# Side-chain replacements in a nanobody against a bacterial nucleotidyltransferase domain

The starting design is a nanobody against a bacterial polymerase beta nucleotidyltransferase domain-containing protein.

Starting nanobody: QVQLQESGGGLVQAGGSLRLSCAASGTTISDKAPGWYRQAPGKEREFVAAITSKGYTLYADSVKGRFTISRDNAKNTVYLQMNSLKPEDTAVYYCAVEDVDTEEFDFTTYWGQGTQVTVSS

Target: MNKIIYLISTHINIFELFTEVYIFGSIVKNSEFPNDIDLLLVYEEYTKEIENEKNIIDEFLATLFKLEIDITLLSEKELMQTNFLEKISFNYQKLK

Co-folded model of the target and the binder:
């Protein structure tokens, strides 16, 4: 298991407000030197709390890894409607 | 050599309060995101709270509104104020900090030895 993915997984409960969490991009493809960490956070209903929690998670993980964190937020409906997972060719690891 | 020393644990009745401290030496916490974790008997260690270098706080849902994490960078210390304690909060509480070597992409977690918190009903 990639060190970054492992460390995020040991903190899985920071994502309690989100129904699904995916990591994708170069980190999943076994890049030795990732420039960033790509996350998809899925929520049921948009609230101010969702936006605030996403910003806090971004800052926490950026501090932890000293890397840029690229967070995509999608509702459950948007996840289905955009076919996002198909567009990334199912190259992801589902964390939650 | 990095060392983390927890203190402030003990026995308390349900509804009571405790304040945990974690003093760090051999590293500075001002640019890191130190946190608190806990492990109850027979369970996996779980995240409780963390505070970012900018002062943003994260909490596990089970402790939100009851626990408050804070830091004092001048003392190189992180705190956990635990209010409205419940029997299910009974665990060994650990502080931890992550350190990253950006040249090697090497991540080290430093853990304290833990402090026992026991909440009786």
């Amino acid at each position: 298991m990639n060190k970054i993915i492992y460390l995020i997984s040991t903190h899985i409960n920071i994502f309690e407000l989100f129904t699904e969490v995916y990591i994708f991009g170069s980190i999943v493809k076994n890049s030795e030197f990732p420039n960033d960490i790509d996350l998809l956070l899925v929520y049921e209903e948009y609230t101010k709390e969702i936006e605030n929690e996403k910003n806090i998670i971004d800052e926490f993980l950026a501090t932890l890894f000293k890397l840029e964190i690229d967070i995509t937020l999608l509702s459950e409906k948007e996840l289905m409607q955009t076919n996002f997972l198909e567009k990334i060719s199912f190259n992801y690891q589902k964390l939650k | 050599q990095v060392q983390l020393q927890e203190s402030g644990g003990g026995l308390v009745q349900a509804g009571g309060s405790l304040r945990l401290s974690c003093a760090a030496s051999g590293t500075t916490i001002s640019d890191k995101a130190p946190g608190w974790y806990r492990q109850a008997p027979g369970k996996e260690r779980e995240f409780v709270a963390a505070i970012t270098s900018k002062g943003y706080t994260l909490y596990a849902d089970s402790v939100k509104g009851r626990f408050t994490i804070s830091r004092d960078n001048a003392k190189n210390t992180v705190y956990l104020q635990m209010n409205s304690l419940k029997p299910e909060d009974t665990a060994v509480y650990y502080c931890a900090v992550e350190d990253v070597d950006t040249e090697e992409f090497d991540f080290t977690t430093y853990w304290g030895q833990g402090t026992q918190v026991t909440v009786s009903s």

Numbering runs sequentially along each chain, without an antibody scheme. Every structure and outcome here is computed, with no measured affinity behind it.

The nanobody lies mostly against helices. Its Ala33 (CDR1) and Ala50, Thr52 and Leu58 (CDR2) gather around target Phe60, while framework Tyr37 and Phe47 meet target His11. In CDR3, Phe107 rests against target Lys3, Ile4, Leu7 and Phe65.

## Step 1: L58Y and F107M

What follows from tyrosine in CDR2 and methionine in CDR3?

Prediction: The variant ranks worse than the start, which remains the working design. Leu58 originally touches target Ile14, Ile56 and Phe60. Tyrosine adds bulk there while methionine removes a ring elsewhere, but without a reliable pose the cause stays open.

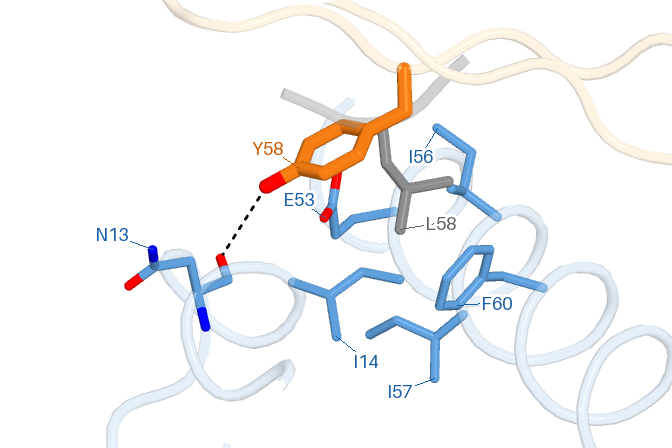
L58Y, with the old side chain gray, the new one orange, and target residues including Ile14, Ile56 and Phe60 blue. In every panel, a dashed line is a polar contact in that particular model; the discussion ignores those that don't recur across predictions.

## Step 2: T102V

Does exchanging a CDR3 hydroxyl for a methyl group matter?

Prediction: Predicted binding is stronger, and T102V enters the working design. Thr102 lies against target Lys66, whereas Val102 meets target Ile4 and Phe65. Valine is similar in size but has no hydroxyl to strip of water, which probably suits these nonpolar partners. Elsewhere, binder Glu98 takes over from Tyr37 in hydrogen bonding to target His11.

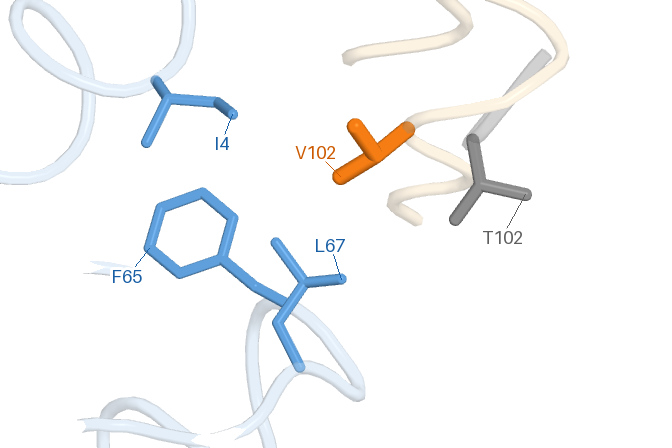
T102V beside target Ile4, Phe65 and Leu67, with the old binder overlaid on the new pose.

## Step 3: L58I and F105G

How do isoleucine in CDR2 and glycine in CDR3 fare together?

Prediction: The pair ranks better, and both are carried forward. Ile58 stays on target Ile56 and Phe60 but leaves Ile14. Phe105 by now only grazes target Lys3, while Gly105 hydrogen bonds to it through the backbone. Shedding an underused ring may let the loop settle, though neither replacement is tested alone.

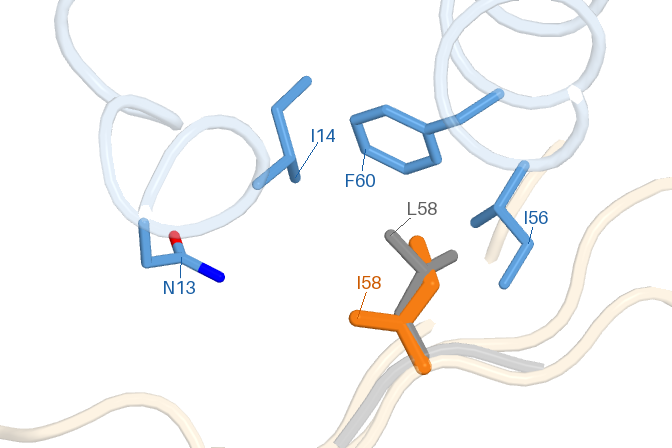
L58I among target Asn13, Ile14, Ile56 and Phe60.

## Step 4: I58F, V100I and E103R

What if two hydrophobic side chains grow and a CDR3 charge reverses?

Prediction: This is a far poorer predicted binder, so the working design stands. Phe58 adds target Ile14, and Ile100 reaches beyond target Phe65 to Leu7 and Leu64. Arg103 only skims target Phe33, where Glu103 was packed. Wider hydrophobic contact does not guarantee a better fit.

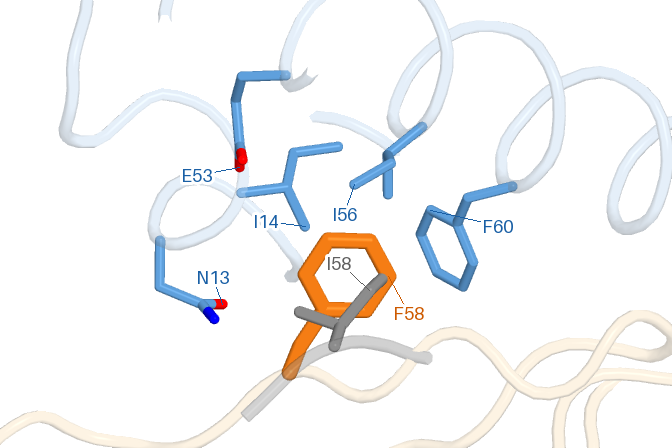
I58F with target Ile14, Glu53, Ile56 and Phe60.

## Step 5: A33V

What comes of enlarging this CDR1 alanine to valine?

Prediction: The predicted effect is negative, and alanine stays. Either residue touches target Phe60 and Thr63, but with valine, nearby binder Asp31 loses its backbone hydrogen bond to target Lys66. The branched side chain may displace the loop without finding a new partner.

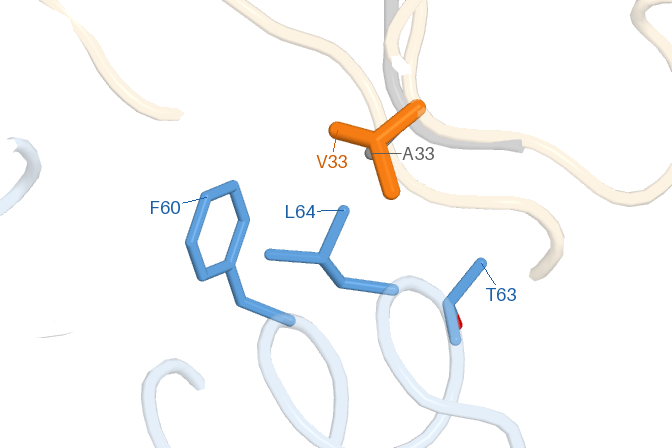
A33V against target Phe60, Thr63 and Leu64.

## Step 6: T52S and E103R

How does serine in CDR2 combine with arginine in CDR3?

Prediction: The combination ranks far worse and is dropped. Thr52 leans on target Glu59 and Phe60; Ser52 keeps the ring contact and hydrogen bonds to the glutamate. Arg103 again has little hold on target Phe33. The new hydrogen bond evidently does not offset what the pair costs.

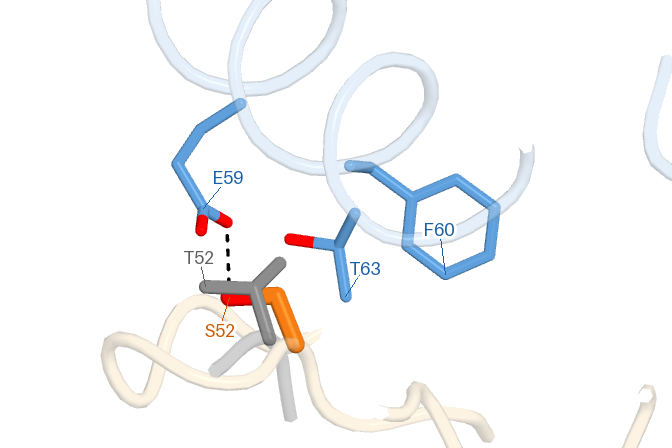
T52S near target Glu59, Phe60 and Thr63.

## Step 7: T52S, T57A and E103R

What happens when a CDR2 alanine accompanies that pair?

Prediction: Predicted binding is far weaker than for the working design, which is retained. Binder position 57 is marginal to target Ile56 before and after. Ser52 now only brushes target Glu59, Phe60 and Thr63, while Arg103 hydrogen bonds to target Asn35. Looser packing without the Thr52 methyl group may contribute.

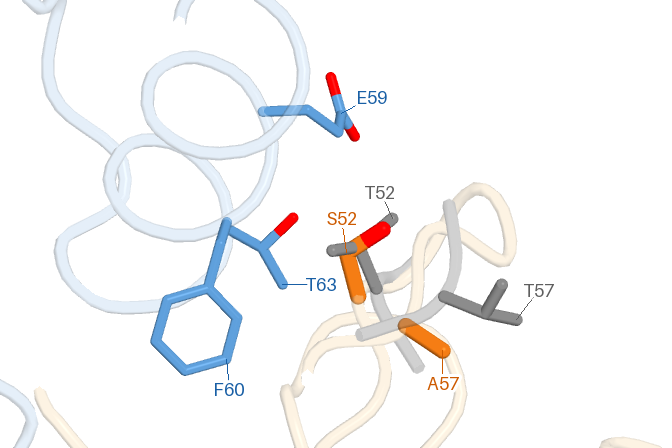
T52S and T57A with target Glu59, Phe60 and Thr63.

## Step 8: Y56R and I58F

How does CDR2 respond to an arginine and a phenylalanine?

Prediction: The variant ranks far worse and is set aside. Tyr56 originally lies along target Asn55, Ile56 and Glu59, and Ile58 on target Ile56 and Phe60. The variant cannot be placed reliably, so contacts offer no explanation.

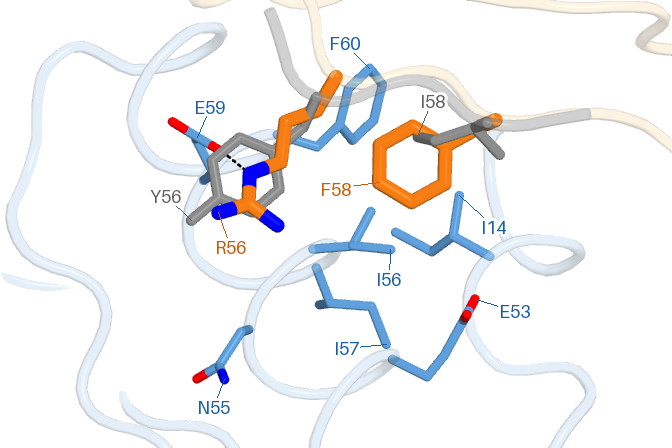
Y56R and I58F near target Asn55, Ile56, Glu59 and Phe60.

## Step 9: T52Y, S53Y and G105Q

What do two CDR2 tyrosines and a CDR3 glutamine do?

Prediction: Together they are predicted to destabilize the complex, and none is kept. Tyr52 leaves target Glu59 for His11 and Ile14, still touching Phe60. Tyr53 forfeits serine's hydrogen bonds to target Glu59 and Thr63, and Gln105 trades target Lys3 for Phe33 and the Glu32 backbone. Small polar residues may fit the Glu59 helix better.

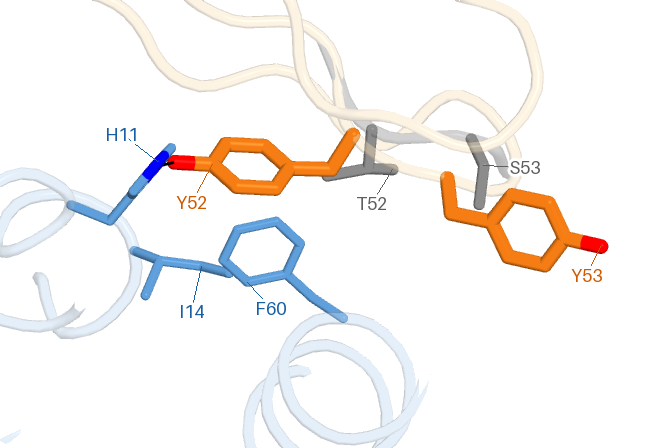
T52Y and S53Y with target His11, Ile14 and Phe60, the old binder overlaid on the new pose.

## Step 10: A50G, S53K and F107Y

What results from glycine and lysine in CDR2, plus a hydroxyl on a CDR3 ring?

Prediction: A poorer predicted binder results, leaving the working design unchanged. Gly50 loses alanine's faint touch on target Phe60. Lys53 holds target Thr63 but lacks serine's bond to Glu59. Tyr107 keeps target Lys3 and Ile4 while losing Leu7 and Phe65, perhaps because its hydroxyl suits that nonpolar patch poorly.

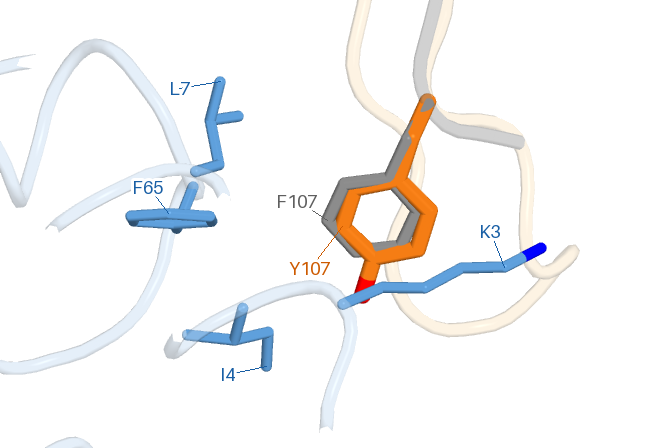
F107Y beside target Lys3, Ile4, Leu7 and Phe65.

## Step 11: I58F and V100I

How do the enlargements of step 4 fare without the charge reversal?

Prediction: They rank far worse than the working design and are discarded. Phe58 again adds target Ile14, and Ile100 adds target Leu7 and Leu64. However, binder Val102 loses target Phe65, and Gly105 its bond to target Lys3, suggesting that the added bulk unseats neighbours.

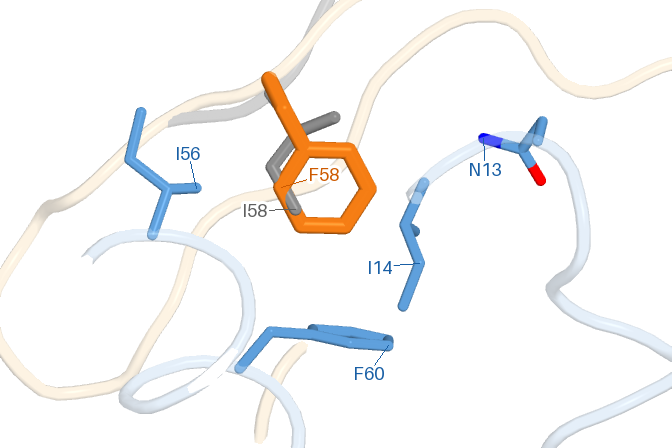
I58F among target Asn13, Ile14, Ile56 and Phe60.

## Step 12: I58F

What does this CDR2 phenylalanine do alone?

Prediction: Predicted binding is weaker, so isoleucine remains. The ring meets target Ile56 and Phe60 as isoleucine does, but framework Phe47 loses its packing against target Asn13. The site seems to prefer a compact aliphatic group, consistent with every aromatic variant tried here.

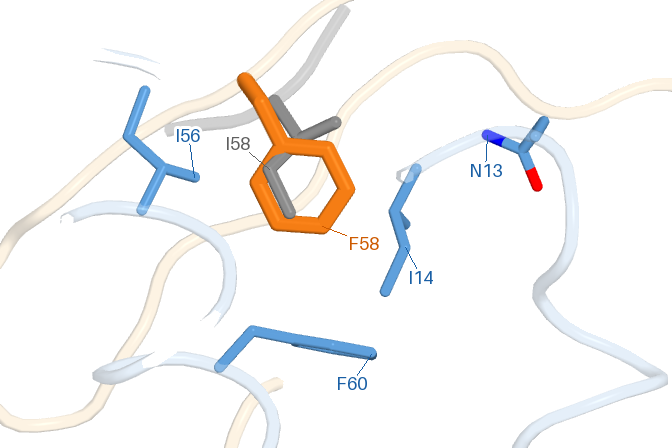
I58F alone, with target Asn13, Ile14, Ile56 and Phe60.

## Step 13: A33Y, A50Y and Y56R

What if alanines in CDR1 and CDR2 become tyrosines, alongside a CDR2 arginine?

Prediction: The predicted effect is strongly negative, and nothing carries forward. Both alanines sit by target Phe60, so large rings could crowd it. That remains conjecture, since no dependable pose shows the new side chains' contacts.

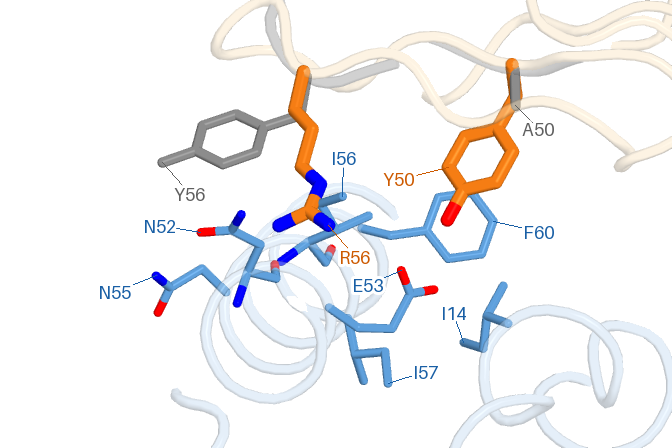
Y56R and A50Y near target Asn55, Ile56 and Phe60, the variant overlaid on the earlier design's pose.

## Step 14: T52S and I58F

What happens when one CDR2 side chain shrinks and another grows?

Prediction: The pair ranks far worse and is not adopted. Ser52 hydrogen bonds to target Glu59 but gives up threonine's packing there and on Phe60, while Phe58 adds target Ile14. The drop exceeds that for I58F alone, suggesting that serine has its own cost in this setting.

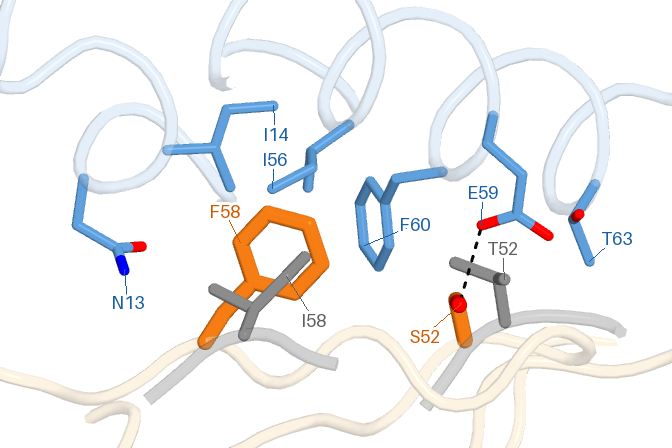
T52S and I58F with target Ile14, Ile56, Glu59 and Phe60.

## Step 15: Y56R, E98Q and E103R

How does making CDR2 and CDR3 more positive affect the complex?

Prediction: The replacements are predicted to stabilize it, and all join the working design. Arg56 keeps tyrosine's contact with target Ile56 and Glu59, leaves Asn55, and adds a salt bridge to Glu59. Gln98 stays on target Leu7 and Leu64, while the hydrogen bond to target His11 returns to binder Tyr37. Arg103 only grazes target Phe33, Asn35 and Leu67.

Charge pairing may help, but both arginines also appear in poorer variants and E98Q is never isolated, so the credit belongs to the combination. Binder Asp31 loses target Lys66 here too, so that loss alone is a doubtful explanation for earlier setbacks.

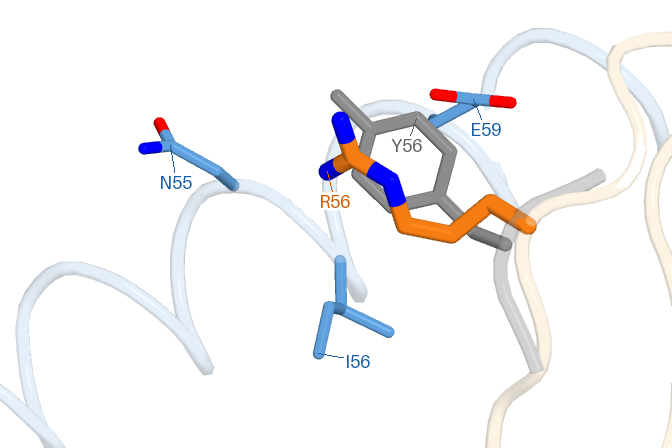
Y56R beside target Asn55, Ile56 and Glu59.

## Step 16: F107D

What follows when aspartate replaces this CDR3 ring?

Prediction: Predicted binding is far weaker, and phenylalanine stays. Phe107 covers target Lys3, Ile4 and Phe65, whereas Asp107 reaches only Lys3. A nearby opposite charge apparently cannot repay the lost hydrophobic packing.

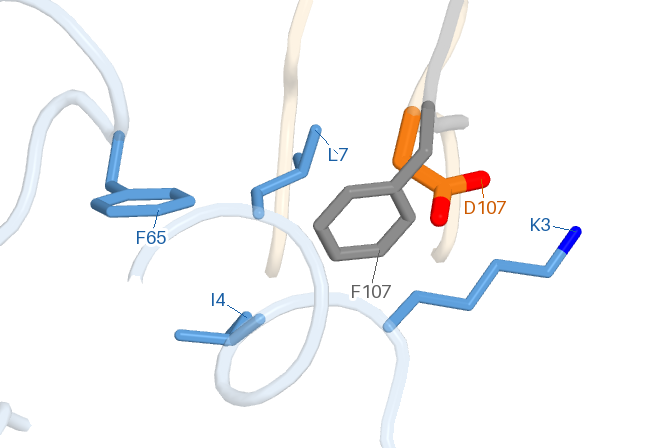
F107D with target Lys3, Ile4, Leu7 and Phe65.

## The final design

The best design comes from step 15 and carries Y56R, L58I, E98Q, T102V, E103R and F105G. It ranks far better than the start, with a confidently modelled interface.

Final nanobody: QVQLQESGGGLVQAGGSLRLSCAASGTTISDKAPGWYRQAPGKEREFVAAITSKGRTIYADSVKGRFTISRDNAKNTVYLQMNSLKPEDTAVYYCAVQDVDVREGDFTTYWGQGTQVTVSS

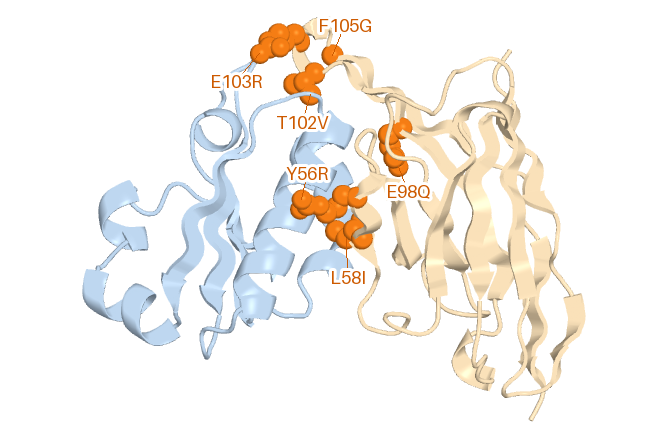
The final complex, with the target pale blue, the binder pale orange and side chains differing from the start as orange spheres.

## What this target wants from a binder

The predictions favor nonpolar cover for target Ile4 and Phe65, supplied by binder Val102 and Phe107, with Val100 alongside. Around target Phe60 they favor compact binder residues: Ala33, Ala50, Thr52 and Ile58. Framework Tyr37 and Phe47 hold target His11. Binder Arg56 pairs with target Glu59, but is favored only together with Gln98 and Arg103, just as Gly105 is introduced only with Ile58.

The predictions disfavor aromatic rings at binder position 58, extra bulk at 33 and aspartate at 107, as well as every tested combination that replaces Thr52. Preserving the fit of neighbouring residues appears to matter more than reaching additional target surface.